The target is a CGCGG family rSAM-modified RiPP protein from Haloprofundus, or possibly one domain of it: MTSVTHDEVESITDRVHHNSWSANLEKPQHAADRELVVAQAKDAVEHTASDHHVNLVTHGDHGHPETYLFAELEAAFGNDATWEYVEQCGCGGHVTRVHVQ

The starting design is a 75-residue minibinder: IDLRRIPRNDPKALRDAVDDVADEVAARSAGGGSSGEADDLLMKAQLKLNKIESKGEATPEAFQEIIDILEKLLS

Here is the predicted structure of the unmutated complex.
């Protein structure tokens, strides 16, 4: 088994966001690769300034993010961020809002 | 921010405008006037723009939907 690591994953953004922003994790490549969704979700949170939030829009084919994403967020950011499920958007994707402390 | 000047064929210019409005919303929130309604409306604009960028459907109607949201946020 060969896992894709963070070192091989292109960053989802080219800057640290000091606002409310949304990371698009529902592209075709995300549908095919849940590990990519997780890796770029972590990257998006890491590019969000303290006291701001990012809306992680994950591809609907992976189901509700509570089943796979929330554990990963807890492991990586449990002391530094909080999150809540917001909604399933009309595009079919699921939205998790991550607040960086 | 002059939203009437955004070219209807330029998704990068629209992205820049959405980002500028996001900064304005953040600045208003720092002043103690934030609301979840503004954050949700801003998210709606961002999701619509993501769809344009992912599918390449840069129609004038799709652009105008986003611009209408931005006008509400700035009002």
């Amino acid at each position: 088994m060969t896992s894709v690591t963070h070192d091989e994953v292109e960053s989802i953004t080219d800057r640290v966001h000091h606002n409310s922003w949304s990371a698009n994790l529902e592209k075709p490549q995300h549908a095919a690769d849940r590990e990519l969704v997780v890796a770029q979700a972590k990257d998006a949170v890491e590019h969000t300034a303290s006291d701001h939030h990012v809306n992680l829009v994950t591809h609907g084919d992976h189901g509700h993010p509570e089943t796979y994403l929330f554990a990963e967020l807890e492991a990586a950011f449990g002391n530094d961020a909080t999150w809540e499920y917001v909604e399933q958007c009309g595009c079919g994707g699921h939205v998790t809002r991550v607040h960086v402390q | 921010i002059d939203l009437r000047r955004i070219p209807r064929n330029d998704p990068k210019a629209l992205r820049d405008a959405v980002d500028d409005v996001a900064d304005e919303v953040a600045a208003r929130s720092a002043g103690g006037g934030s609301s979840g309604e503004a954050d949700d409306l801003l998210m709606k604009a961002q999701l619509k723009l993501n769809k344009i960028e992912s599918k390449g459907e840069a129609t004038p109607e799709a652009f105008q939907e986003i611009i209408d949201i931005l006008e509400k946020l700035l009002s």

The site is largely β-strand, including the target's Trp21 to Asn24, Asn55, Val57, Val86, Glu87, Cys89, Val95 and Arg97, with a loop from Asp14 to Ser20 alongside. The binder's first helix meets that loop, and its second lies across the strands. All structures and binding outcomes here are computed, not measured. Each candidate is compared with the baseline, the best design up to that point.

## Candidate 1

D40E, in the second helix, is level with the baseline by the score. The binder's Asp40 forms a salt bridge with the target's Arg97, and the longer glutamate keeps it. Contacts elsewhere are traded without net benefit, so the change is not kept.

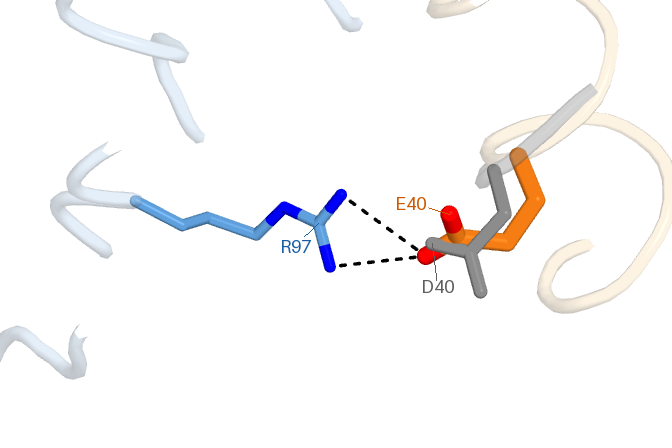
D40E beside the target's Arg97, with the old side chain in gray, the new one in orange and target residues in blue. Here and below, any dashes link polar atoms that lie close in one sampled model; the text follows the consensus of the predictions, so the two can differ.

## Candidate 2

L47E is expected to be a much weaker binder. Leu47, in the second helix, rests against the target's Val57 and Cys89, whereas glutamate finds no lasting partner. The binder shifts and loses its salt bridges to the target's Arg15 and Arg97. A carboxylate is costly to strip of water, which probably makes it a poor match for this nonpolar patch.

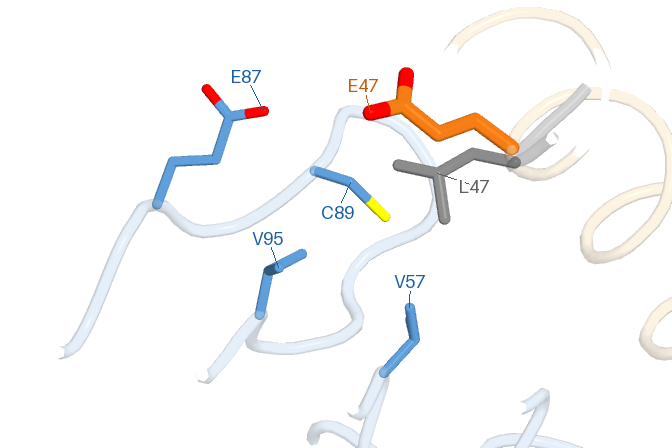
L47E with the target's Val57, Glu87, Cys89 and Val95.

## Candidate 3

A22K, in the first helix, is far inferior by the score. Ala22 sits against the target's Asn19, while lysine only grazes Asn19, Ser20 and Trp21. The binder moves, and its Asp23 and Ala26 lose hold of Asn19 too. The long side chain seems to prevent a close approach to the loop.

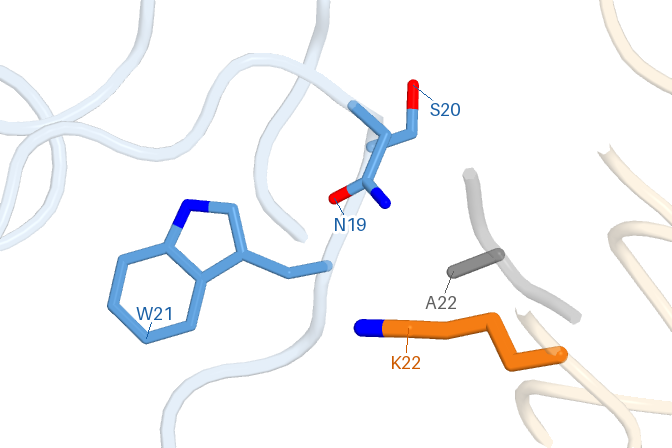
A22K with the target's Asn19, Ser20 and Trp21.

## Candidate 4

With D39E, predicted binding is essentially unchanged. Asp39 in the second helix leans on the target's His53, which glutamate hardly reaches. The binder loses salt bridges to the target's Arg15 and Arg97 but gains hydrogen bonds to Asn24, and these may offset each other. The baseline stays.

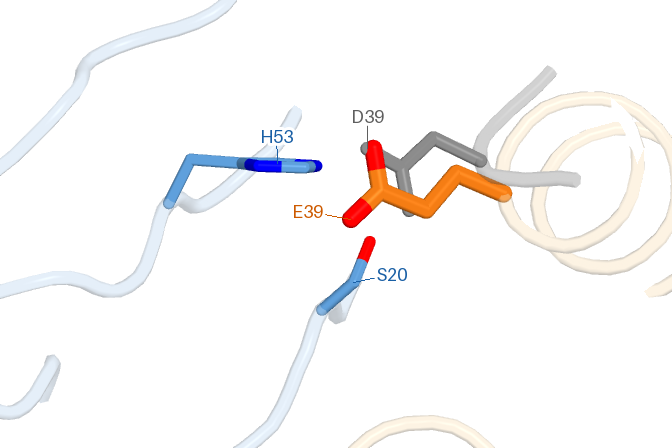
D39E with the target's Ser20 and His53.

## Candidate 5

L42F is inferior by the score. Leu42, in the second helix, just brushes the target's Ser20, and phenylalanine makes no persistent contact. The binder's Ala26 also leaves the target's Asn19, and its Asp39 leaves His53. The ring may disturb how the helices sit while adding no useful surface.

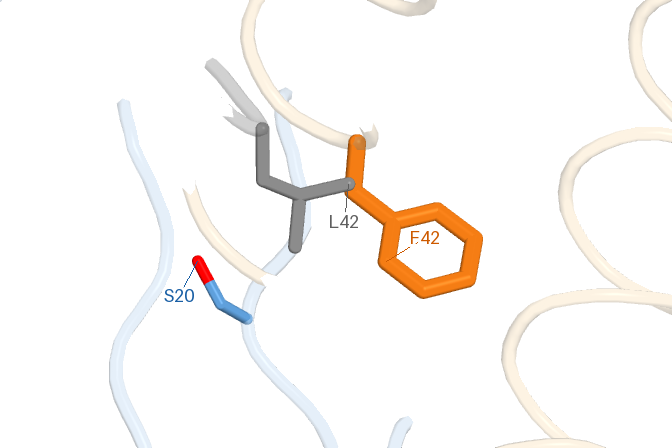
L42F near the target's Ser20.

## Candidate 6

L42I is expected to be a weaker binder. Isoleucine does settle against the target's Ser20, but the binder's Ser54 loses its hydrogen bond to the target's Asn24. The contacts don't clearly explain the result. Leucine may simply suit the helix here better than either a ring or a β-branched side chain.

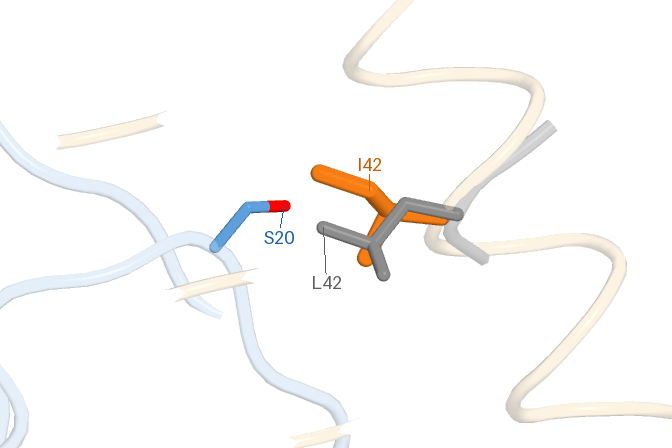
L42I near the target's Ser20.

## Candidate 7

By the score, A22V is far inferior. Alanine fits against the target's Asn19, but with valine the binder cannot be placed reliably, so there are no new contacts to interpret. Along with the lysine result, this suggests little spare room at position 22.

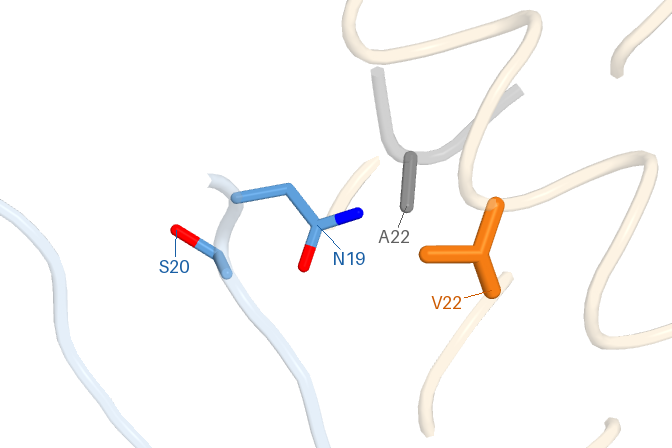
A22V with the target's Asn19 and Ser20.

## Candidate 8

L47F is expected to be a much weaker binder. Phenylalanine gives up leucine's contacts with the target's Val57 and Cys89 and touches Ser22 instead, while the binder's Ala22 comes away from the target's Asn19. Since both a charge and an aromatic ring fare badly, this spot appears to need leucine's shape as well as its hydrophobicity.

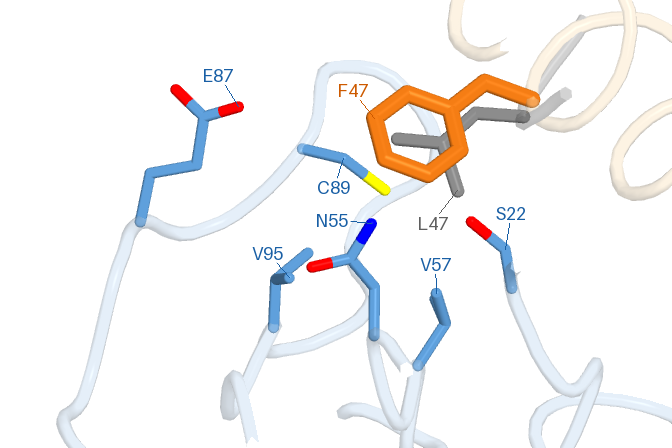
L47F with the target's Ser22, Asn55, Val57, Glu87, Cys89 and Val95.

## Candidate 9

N50I, in the second helix, is superior by the score. Asn50 lies against the target's Asn24 alone, whereas isoleucine spreads across Ser22, Asn24, Glu26 and Val57. Nearby, the binder's Lys51 reaches the target's Cys91 and its Ser54 reaches Glu26.

The likely benefit is fuller packing, since a nonpolar side chain can cover both Val57 and the carbon portions of its polar neighbours. N50I joins the baseline.

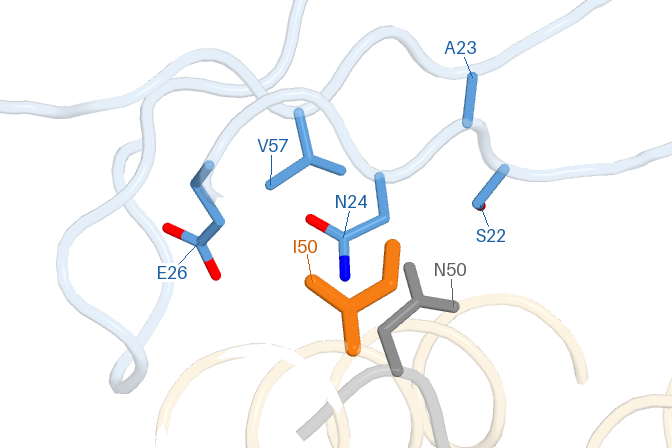
N50I with the target's Ser22, Ala23, Asn24, Glu26 and Val57.

## Candidate 10

A22V, now on the Ile50 baseline, is expected to be a much weaker binder. Valine keeps alanine's contact with the target's Asn19 and adds a backbone hydrogen bond to it, but the binder's Asp23 loses its own hydrogen bond there. Valine's extra bulk and lower helix propensity are both plausible costs.

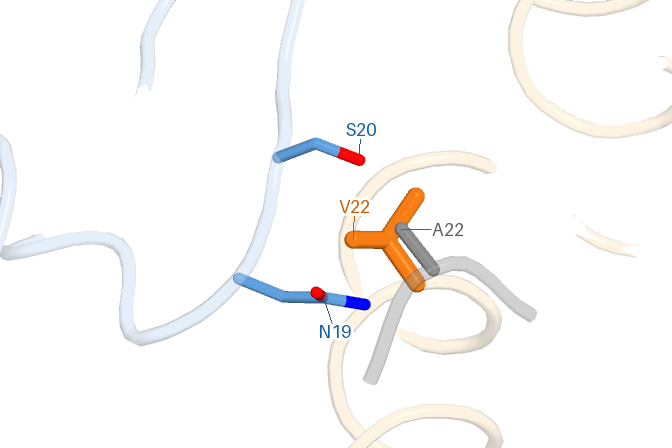
A22V with the target's Asn19 and Ser20.

## Candidate 11

A30K makes no real difference by the score. Neither alanine nor lysine at this first-helix position stays in contact with the target, which probably explains the tolerance. The binder's Asp19 gains a hydrogen bond to the target's Asn19 to no evident effect, and the change is not carried forward.

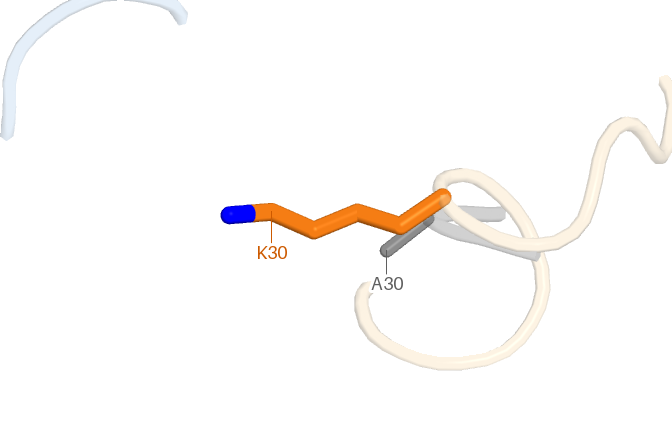
A30K, with no target residue close enough to draw.

## Candidate 12

D40R is expected to be a stronger binder. In this baseline, Asp40 has only a marginal contact with the target's Arg97, so there is no firm salt bridge to lose. Arginine has no stable partner either, though the binder's Met43 moves from the target's Asn55 to Val95.

These contacts don't account for the gain. A positive charge might suit the acidic target at longer range, but that is conjecture. D40R is kept.

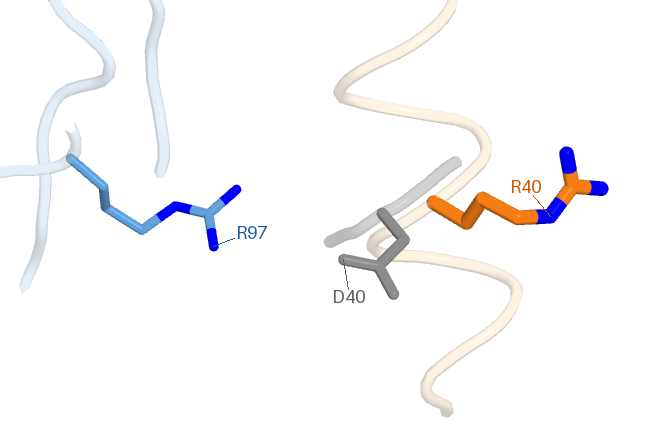
D40R near the target's Arg97.

## Candidate 13

M43F and K55H together, both in the second helix, are superior by the score. Met43 contacts only the target's Val95 in this baseline, while phenylalanine covers Asn55, Val86, Glu87 and Val95. Histidine at binder position 55, like the lysine before it, only skims the target's Cys91.

A rigid ring may hold this patch more steadily than flexible methionine, whose contacts vary between candidates. Neither change is tested alone, however, so the gain belongs to the pair. Both enter the baseline.

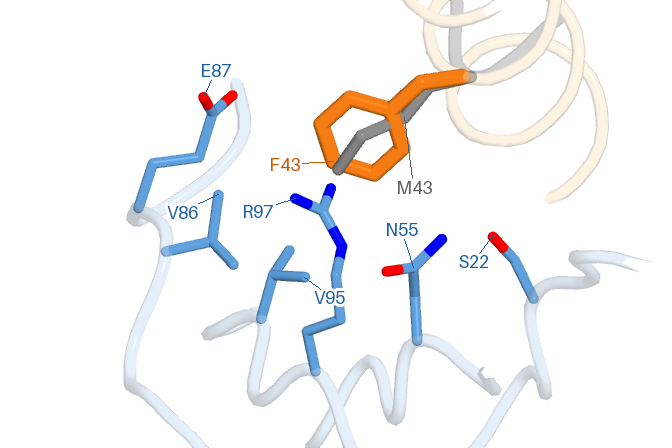
M43F with the target's Ser22, Asn55, Val86, Glu87, Val95 and Arg97.

## Candidate 14

Q46D is expected to be a much weaker binder. Gln46, in the second helix, hydrogen-bonds to the target's Ser20 backbone and to Ser22, and lies against Trp21. Aspartate keeps only Ser22, and the first helix loses salt bridges to the target's Asp14 and Arg15. Aspartate is shorter and lacks the amide's hydrogen-bond donor, so it probably cannot span this strand edge.

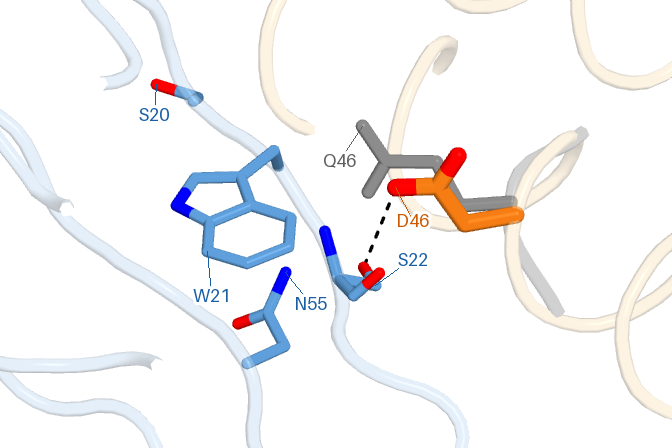
Q46D with the target's Ser20, Trp21, Ser22 and Asn55.

## Candidate 15

G36P combined with Q46D is far inferior by the score. Position 36, near the start of the second helix, stays clear of the target as either glycine or proline. Asp46 again holds only the target's Ser22, giving up Ser20 and Trp21. Q46D alone already brings a large drop, so proline's own effect is unclear, except that it offers no rescue.

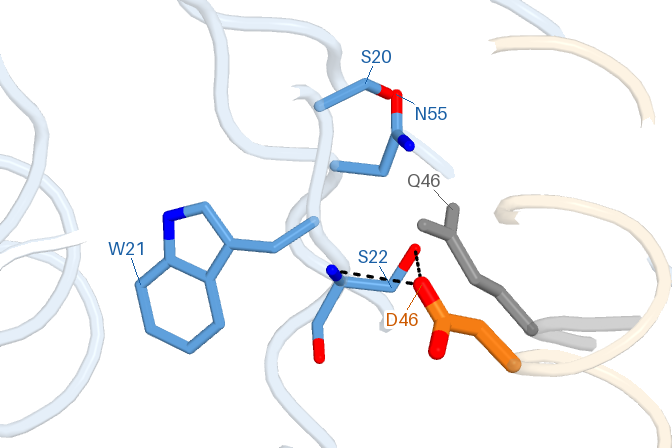
Q46D with the target's Ser20, Trp21, Ser22 and Asn55.

## Candidate 16

A22G is expected to be a much weaker binder. Without alanine's methyl group, contact with the target's Asn19 nearly disappears, although the binder's Asp23 now presses against that residue. Glycine also tends to loosen helices. With lysine and valine faring badly too, alanine seems the best fit, large enough to touch and small enough not to crowd.

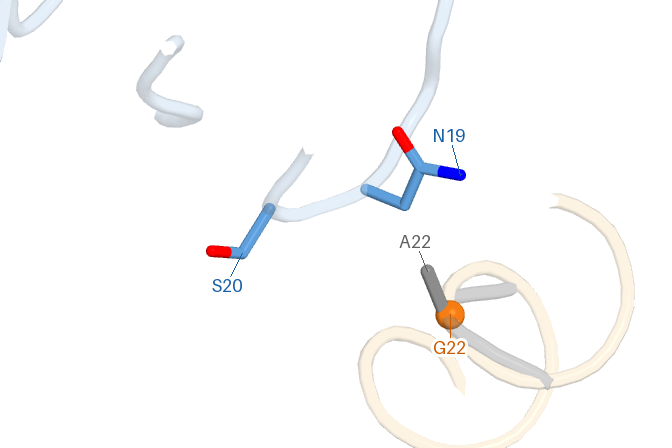
A22G with the target's Asn19 and Ser20.

## Candidate 17

D19F, in the first helix, is far inferior by the score. The binder's Asp19 touches the target's His17 and shares a backbone hydrogen bond with Asn19. Phenylalanine lies against the target's Arg15 and His17 but loses that bond. The salt bridge from binder Lys12 to target Asp14 also goes, as does the hydrogen bond from binder Arg15 to the target's Ser22 backbone. The ring appears to disrupt a polar network that its packing cannot replace.

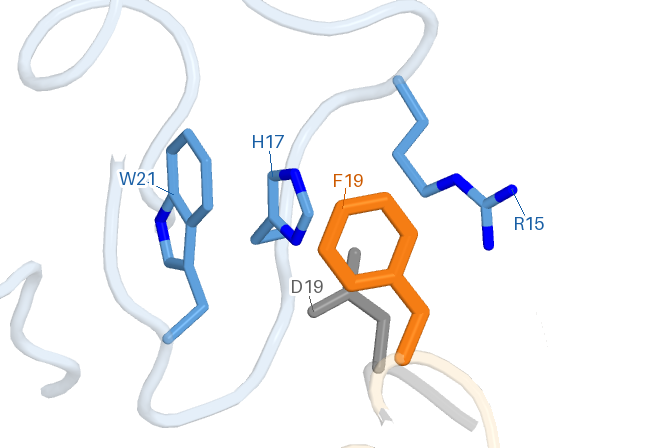
D19F with the target's Arg15, His17 and Trp21.

## What the predictions favor

The best design is candidate 13, carrying D40R, M43F, N50I and K55H. It is expected to be a much stronger binder than the start, and its interface is modelled with confidence.

Its sequence is: IDLRRIPRNDPKALRDAVDDVADEVAARSAGGGSSGEADRLLFKAQLKLIKIESHGEATPEAFQEIIDILEKLLS

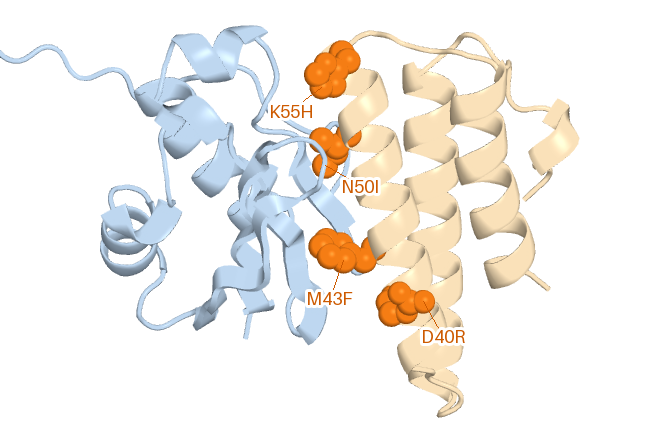
The final complex, with the target in pale blue, the binder in pale orange and side chains that differ from the start as orange spheres.

On the target's strands, the predictions favor well-fitted nonpolar side chains from the second helix. Ile50 covers the target's Ser22, Asn24, Glu26 and Val57, Leu47 meets Cys89, and Phe43 (tested only together with His55) spans Asn55, Val86, Glu87 and Val95. Polar residues border this core, with Gln46 reaching along the target's Ser20 to Ser22, and Glu53 and Ser54 hydrogen-bonding to Asn24. Arginine is preferred to aspartate at binder position 40, for reasons that remain unclear.

At the target's loop, they favor a close, mostly polar fit. The binder's Ala22 and Ala26 sit against the target's Asn19, with Asp19 and Asp23 hydrogen-bonding to it. The binder's Asp16, Asp20 and Asp23 pair with the target's Arg15, and Lys12 pairs with Asp14.

The predictions argue against replacing the binder's Ala22 with something larger or smaller, putting an acid or a ring at 47, swapping Gln46 for aspartate, placing a ring at 19, or exchanging Leu42 for phenylalanine or isoleucine.